# Designing an antibody Fv against a bacterial arsenical resistance operon repressor

The target, the arsenical resistance operon repressor: MEQFAQIFKSLSDPIRLRIVMLLQNEGELCVCDLMAVLGLPQSTVSRHLAYLKRNGWVSDRRQGIWMKYRVSSDCSPLCTDLMKSLLRHAAESHEAERDRSSLESFLKAKSRPCQ

The starting Fv, numbered sequentially along each chain: VH: EVQLVESGGGLVQPGGSLRLSCAASGFTFSDYYMNWVRQAPGKGLEWVGEIQKPSHEGTTHYAESVKGRFTISRDDSKNSLYLQMNSLKTEDTAVYYCARLNGHDDGGFFRNLYFDPWGQGTTVTVSS VL: DIVMTQTPLSLSVTPGQPASISCKSSQSLLYMDGRNYLNWVLQKPGQSPQRLIYEASKRDSGVPDRFSGSGSGTDFTLKISRVEAEDVGVYYCMQLYTDTTFGQGTKLEIK

This is the structural model for those sequences.
């Protein structure tokens, strides 16, 4: 039961919900992409990413000086089902649309990874 | 003492295959990203590829010149790094080094990135 | 890919005289933390490469203080204030900012 509780608790924060949805939509992002869209400092974003990683929601890999993050391919069946429900019910909210639009604009204007 | 020792080099014909090994000692091998770098005779250093540590799903990526032909793997229980080379070409002739990537993860960014140690190298010759 | 260009490709120096090697990158290696992700590596004759300088200017332990790195962004320099016989070899700059690429190398010889 503790493992299941941690999976649900991971989504009980608006910032972590937005991070998971942004990663699912784009596939793979670095910390600076999330900082730009969320309007949050590096320490805050990286703390939430570390939390999500510990609880199996995200995985990371190194590219150059950056860590790249994505929704884990080893996400449990519960994690997968919760992601589906989240996308069905929250993806068309005004907040989710603003985040998608903001990310699209940022990535288009961006000349280099994380600067 | 932190050490890397390559082995498995030799003479092979074009189109052939060869597997290189890199034995690690003196450090916790599973904590590090590992790299292969090569040097053709009389030429400079060329990066070949990298394998991520196990906590990063063991992801690999490669230089374009070897993609699809070379495969990097690791066996953390044996402290060993491998390079499987298939469909070898004469331009793959080189000394092959393994190298450990050092770095400190600082909240989504790495600091103090460098290769240390490097192995002594193992020679691969691809010729008829 | 970030292209690293070294000049000169070969350098012949009288012992005790200074040497200077230039490295230019096709893109900035300066990150917003104020650090330049540029390394210098030395390969002595018959040996494997060894680390020399990281983050453009930080000497590795055991590297003599006659070696100094400087520069920022796209332009970097390695200087040897007084060249000694043991300094012969090939010097490479390398970047780790995006993936890994090396300069062509600069061969240092004693004349």
């Amino acid at each position: 039961m503790e493992q299941f509780a941690q999976i649900f608790k991971s989504l009980s924060d608006p910032i972590r919900l937005r991070i998971v949805m942004l990663l699912q939509n784009e596939g793979e992002l670095c910390v600076c992409d999330l900082m730009a869209v969320l309007g949050l400092p590096q320490s805050t974003v990286s703390r939430h990413l570390a939390y999500l990683k510990r609880n199996g929601w995200v995985s990371d890999r190194r590219q150059g000086i950056w860590m790249k993050y994505r929704v884990s391919s080893d996400c449990s069946p519960l994690c997968t089902d919760l992601m589906k429900s989240l996308l069905r019910h929250a993806a068309e909210s005004h907040e989710a649309e603003r985040d998608r639009s903001s990310l699209e604009s940022f990535l288009k204007a961006k000349s280099r990874p994380c600067q | 003492e932190v050490q890397l020792v390559e082995s498995g080099g030799g003479l092979v014909q074009p189109g052939g295959s060869l597997r290189l090994s890199c034995a690690a000692s003196g450090f916790t091998f599973s904590d590090y990203y590992m790299n292969w770098v090569r040097q053709a005779p009389g030429k400079g250093l060329e990066w070949v590829g990298e394998i991520q540590k196990p906590s990063h799903e063991g992801t690999t990526h490669y230089a374009e010149s070897v993609k699809g032909r070379f495969t990097i793997s690791r066996d953390d229980s044996k402290n060993s790094l491998y390079l499987q080379m298939n469909s070898l070409k004469t331009e793959d002739t080189a000394v092959y080094y393994c190298a450990r990537l050092n770095g400190h993860d600082d909240g989504g960014f790495f600091r103090n990135l460098y290769f240390d140690p490097w192995g002594q190298g193992t020679t691969v010759t691809v010729s008829s | 890919d970030i292209v690293m260009t070294q000049t000169p490709l070969s350098l012949s120096v009288t012992p005790g005289q200074p040497a200077s090697i230039s490295c230019k990158s096709s893109q900035s290696l300066l990150y917003m933390d104020g650090r330049n992700y540029l390394n210098w590596v030395l390969q002595k004759p018959g040996q494997s490469p060894q680390r020399l300088i990281y983050e453009a200017s930080k000497r590795d332990s055991g590297v003599p203080d006659r070696f100094s790195g400087s520069g920022s962004g796209t332009d970097f320099t390695l200087k040897i204030s007084r060249v000694e016989a043991e300094d012969v070899g090939v010097y490479y700059c390398m970047q780790l900012y995006t993936d890994t690429t090396f300069g062509q190398g600069t061969k240092l010889e004693i004349k």

All structures and binding outcomes here are computational predictions, and none has been measured.

## Heavy CDR3 and the light CDR1 edge

What happens when heavy F110→Y adds a hydroxyl to an aromatic ring? The modelled interaction gets weaker than in the starting Fv, which remains our reference. The phenylalanine lies against target R62, I65 and M67, with a backbone hydrogen bond to I65. Tyrosine keeps that bond but loses the packing against I65, which suggests that a polar tip fits this largely nonpolar spot less well.

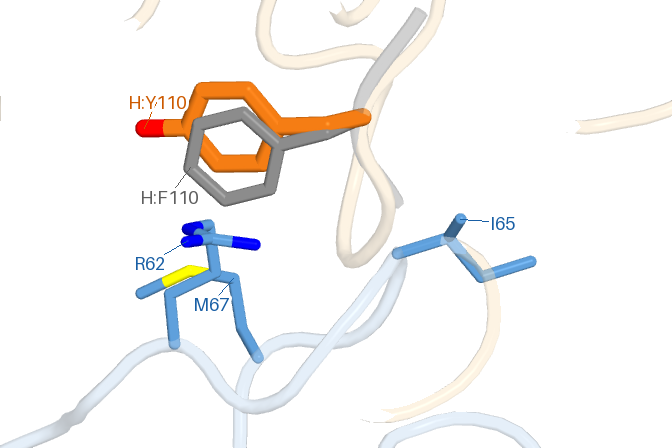
Heavy F110→Y, with the old side chain in gray, the new one in orange, and target R62, I65 and M67 in blue. Only one of the repeated predictions is pictured each time, with dashes for its possible hydrogen bonds; the text counts only contacts that most of the models share.

Does a shorter polar side chain, light Q27→S, make a difference? Predicted affinity is about the same, so the reference stays. Both glutamine and serine only graze target R112, leaving little to lose or gain.

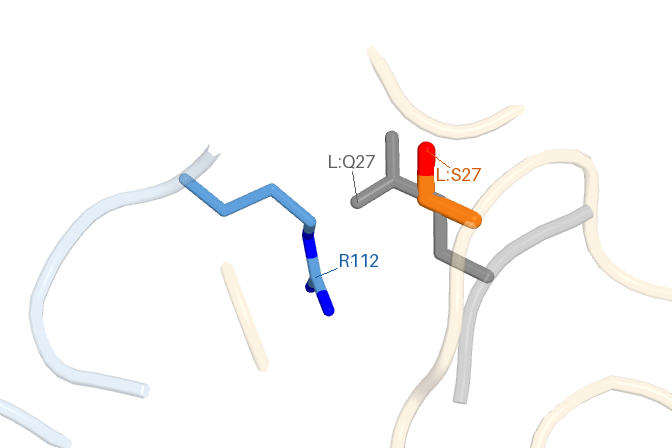
Light Q27→S beside target R112.

And if light Q27→G removes that side chain altogether? Again the modelled interaction holds level, and the change is not kept. Glycine is just as marginal to target R112, and new contacts from heavy Q52 and T59 to target R61 bring no evident benefit.

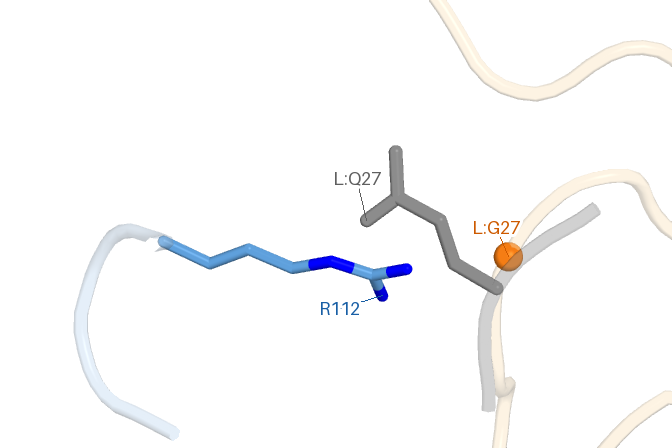
Light Q27→G beside target R112.

How does a larger ring fare, with heavy F110→W? It is expected to reduce affinity, so phenylalanine stays. Tryptophan still meets target R62, I65 and M67 and preserves the backbone bond, so the contacts do not explain the loss. Taken with the tyrosine result, it may mean that this site suits the shape of a plain phenyl ring.

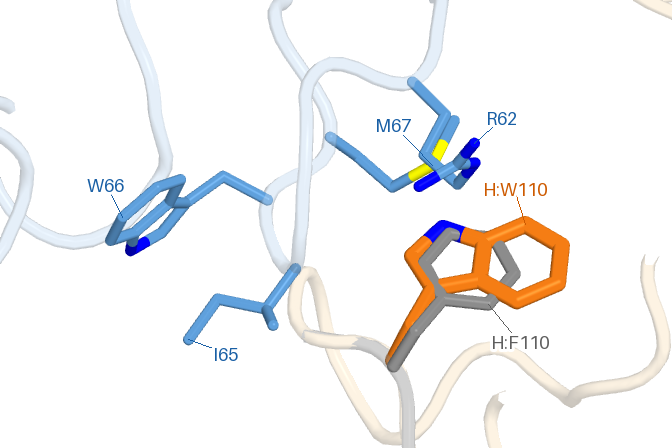
Heavy F110→W among target R62, I65, W66 and M67.

## The heavy loops along the target's strands

What follows from replacing two acids at once, heavy E57→N/D105→Y? The result is a predicted gain, and this design becomes the reference. Heavy D105 hardly reached target M67, whereas tyrosine rests against it and hydrogen-bonds to target Y69, using both ring and hydroxyl.

Heavy N57 gives up the glutamate's hydrogen bond to target S59 and salt bridge to R70, but also removes a negative charge close to target D74. Better packing, relief of repulsion or both could be responsible; this design cannot separate them.

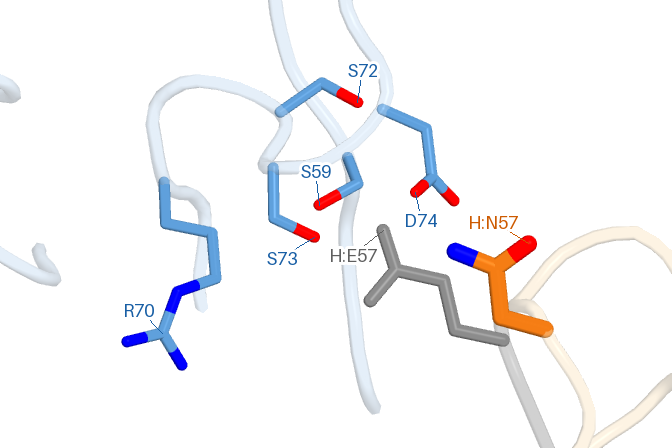
Heavy E57→N near target S59, R70 and D74.

What would you expect from heavy Y105→P/G107→S? The modelled interaction gets much weaker, and neither change is kept. Proline makes no lasting contact, so the tyrosine's hold on target M67 and Y69 disappears. Heavy S107 retains a backbone bond to target S46 and adds contacts with Q42, although heavy D106 loses its bond to that glutamine. Losing the tyrosine is a plausible cause, but both changes also restrict the loop's backbone.

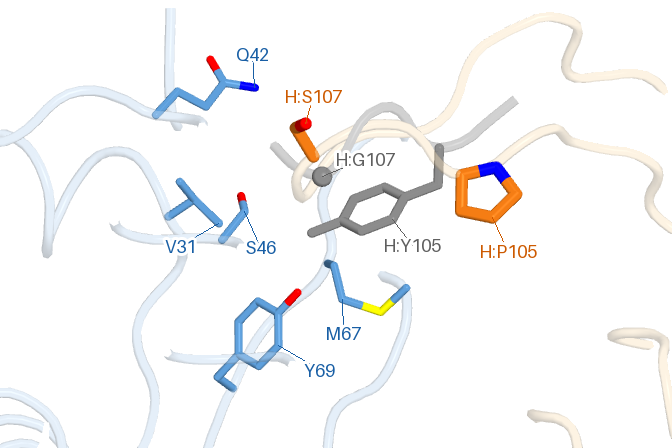
Heavy Y105→P/G107→S with target Q42, S46, M67 and Y69.

Suppose a ring gives way to an acid, in heavy Y33→D? This is expected to enhance affinity, and it joins the reference. Tyrosine simply leaned on target R62, while aspartate forms a salt bridge with it. That arginine already pairs with heavy E50, and its broad, positively charged tip can engage more than one carboxylate.

Charge pairing is the likely benefit, though the surroundings shift too. Heavy S55 gains a backbone bond to target K53, heavy T59 and H61 reach target R61, and heavy H56 loses its bond to target D60.

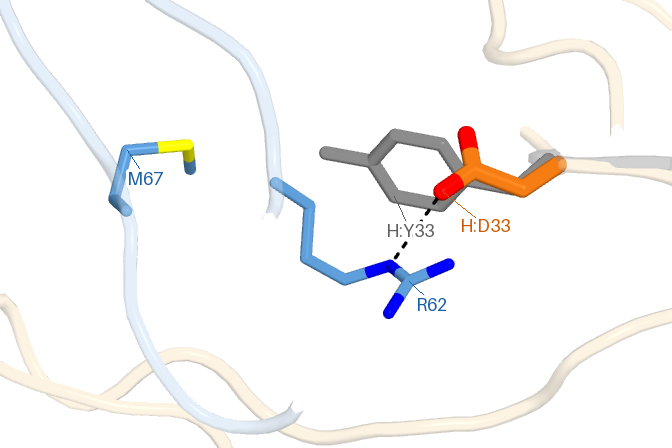
Heavy Y33→D with target R62 and M67.

## The CDR3 loops around target I65

How does the interface respond to a positive charge, heavy F110→K? The predicted loss is large, and the reference stands. Phenylalanine was nestled among target R62, I65, W66 and M67. The lysine design cannot be placed reliably, so its contacts are unknown. Presumably a flexible, charged chain is a poor substitute for a ring surrounded by hydrophobic groups and an arginine.

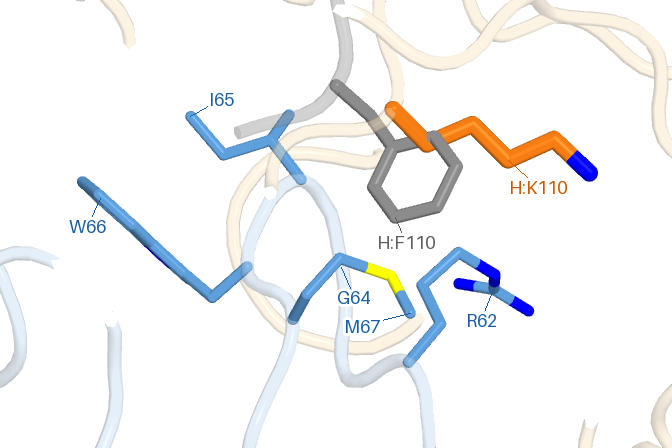
Heavy F110→K with target R62, I65, W66 and M67.

What about a branched residue in each chain, heavy G107→T/light Y97→V? The pair is expected to reduce affinity and is set aside. Valine preserves the backbone bond to target I65 and the contacts with I65 and W66, but lacks the tyrosine's reach to target R112 and Q115. Threonine loses the glycine's backbone bond to target S46, while neighbouring heavy Y105 and D106 lose their bonds to target Y69 and Q42. Either change could account for the decline.

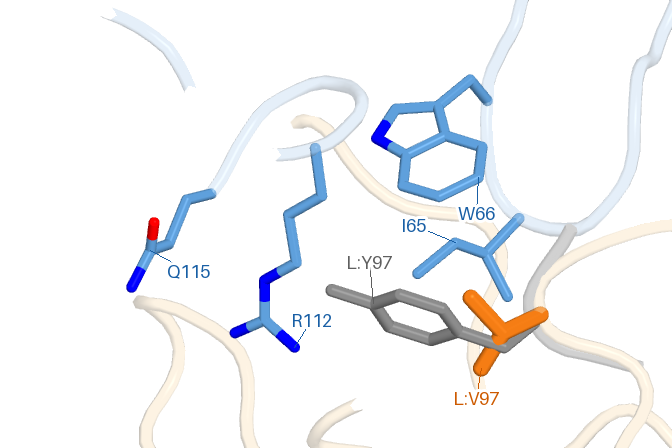
Light Y97→V with target I65, W66, R112 and Q115.

## Target R62 and the neighbouring surface

Does shortening an amide by one carbon, heavy Q52→N, matter? The modelled interaction gets stronger, making this the new reference. Both residues touch target R62 and hydrogen-bond to its backbone, so the visible differences lie elsewhere. Heavy N57 now bonds to the backbone of target D60, and heavy H61 and light D99 engage target Q63, while heavy F109 eases away from target I65. The shorter side chain may let the surrounding residues settle more closely against the strand.

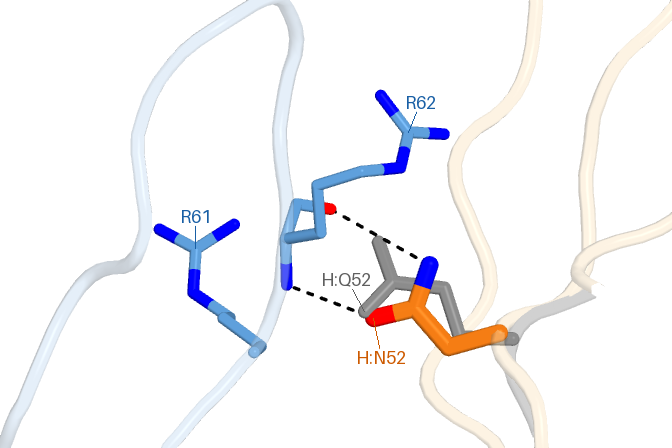
Heavy Q52→N beside target R61 and R62.

Where does heavy D33→I/F109→Y take us? To a large predicted loss, so the reference is retained. Isoleucine cannot form the aspartate's salt bridge and scarcely meets target R62. Heavy N52 and N57 also lose their bonds to the target backbone. Heavy Y109 gains packing against target I65 and W66, so suspicion falls on the missing acid, although this pair alone cannot settle it.

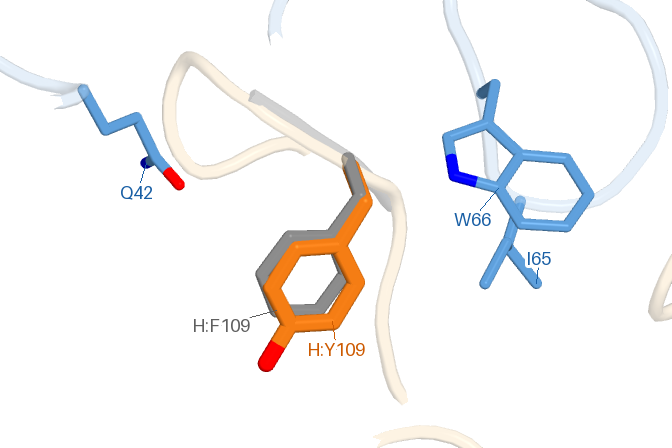
Heavy F109→Y with target Q42, I65 and W66.

## Target Q42, W66 and the rim

How would you rate heavy G107→Y/light L96→N? Predicted affinity hardly moves, and the pair is not carried forward. Where glycine only skimmed the target, tyrosine lies along target Q42, S43 and S46 and makes a backbone bond to Q42. Light N96 adds a backbone bond to target I65 that leucine lacked.

Meanwhile, heavy D106 loses its bond to target Q42, heavy F110 its packing with target W66, and light Y31 its packing with target I65. The gains and losses may simply cancel.

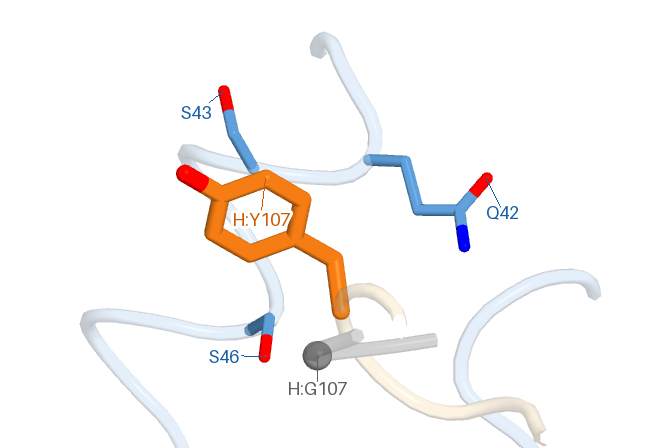
Heavy G107→Y beside target Q42, S43 and S46.

What does heavy F109→Y do on its own? It leaves the modelled interaction about as strong, and the reference keeps phenylalanine. Faint contacts with target Q42 and I65 give way to packing against W66, without a clear benefit. Since this change is tolerated alone, heavy D33→I probably caused the earlier large loss.

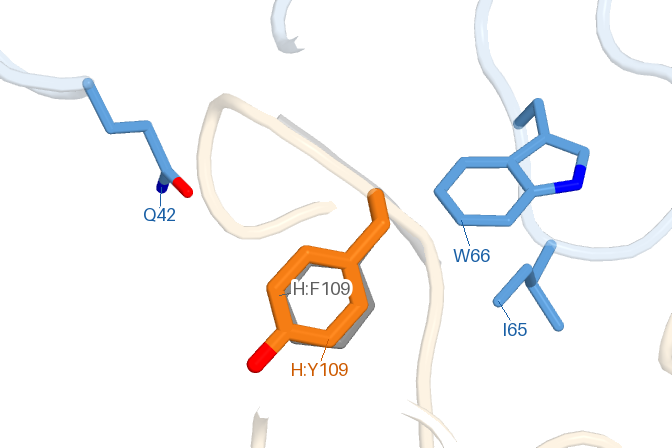
Heavy F109→Y near target Q42, I65 and W66.

And what of two nonpolar replacements, heavy N57→L/light Y97→P? They are expected to reduce affinity, and neither is adopted. Leucine lacks the amide of heavy N57, loses the bond to the backbone of target D60 and merely brushes target S59. Proline still meets target I65 and W66, but loses the contact with R112 and the backbone bond to I65. Either lost bond could matter, and new contacts from heavy F109 and light Y31 apparently do not compensate.

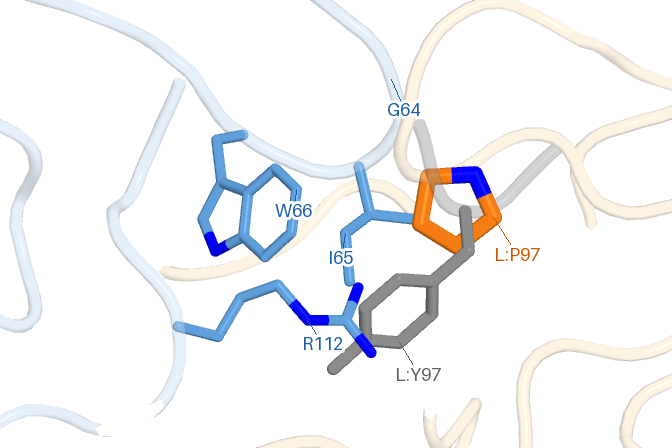
Light Y97→P with target G64, I65, W66 and R112.

## The interface as a whole

The best design carries heavy Y33→D/Q52→N/E57→N/D105→Y with the light chain unchanged. Its interface is modelled with confidence, and its predicted gain over the start is large.

Its sequence: VH: EVQLVESGGGLVQPGGSLRLSCAASGFTFSDYDMNWVRQAPGKGLEWVGEINKPSHNGTTHYAESVKGRFTISRDDSKNSLYLQMNSLKTEDTAVYYCARLNGHYDGGFFRNLYFDPWGQGTTVTVSS VL: DIVMTQTPLSLSVTPGQPASISCKSSQSLLYMDGRNYLNWVLQKPGQSPQRLIYEASKRDSGVPDRFSGSGSGTDFTLKISRVEAEDVGVYYCMQLYTDTTFGQGTKLEIK

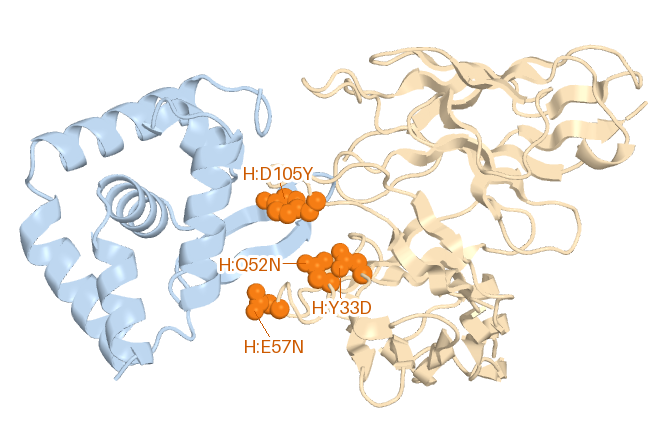
The final complex, with the target in pale blue, the binder in pale orange and the side chains that differ from the start as orange spheres.

So what does this target want from a binder? The predictions favor acids around target R62, at heavy 33 and 50, with a short amide at heavy 52 bonding to its backbone. On the hydrophobic patch of target I65, W66 and M67, they favor phenylalanine at heavy 110. They also support tyrosine at heavy 105 and light 97 and asparagine at heavy 57, though that evidence comes only from paired changes.

They argue against tyrosine, tryptophan and especially lysine at heavy 110, and against trading the acid at heavy 33 for a hydrophobic residue. Proline at heavy 105 or light 97 appears only in designs with predicted losses. Light 27 and heavy 109 tolerate the changes tried, with little expected effect on affinity.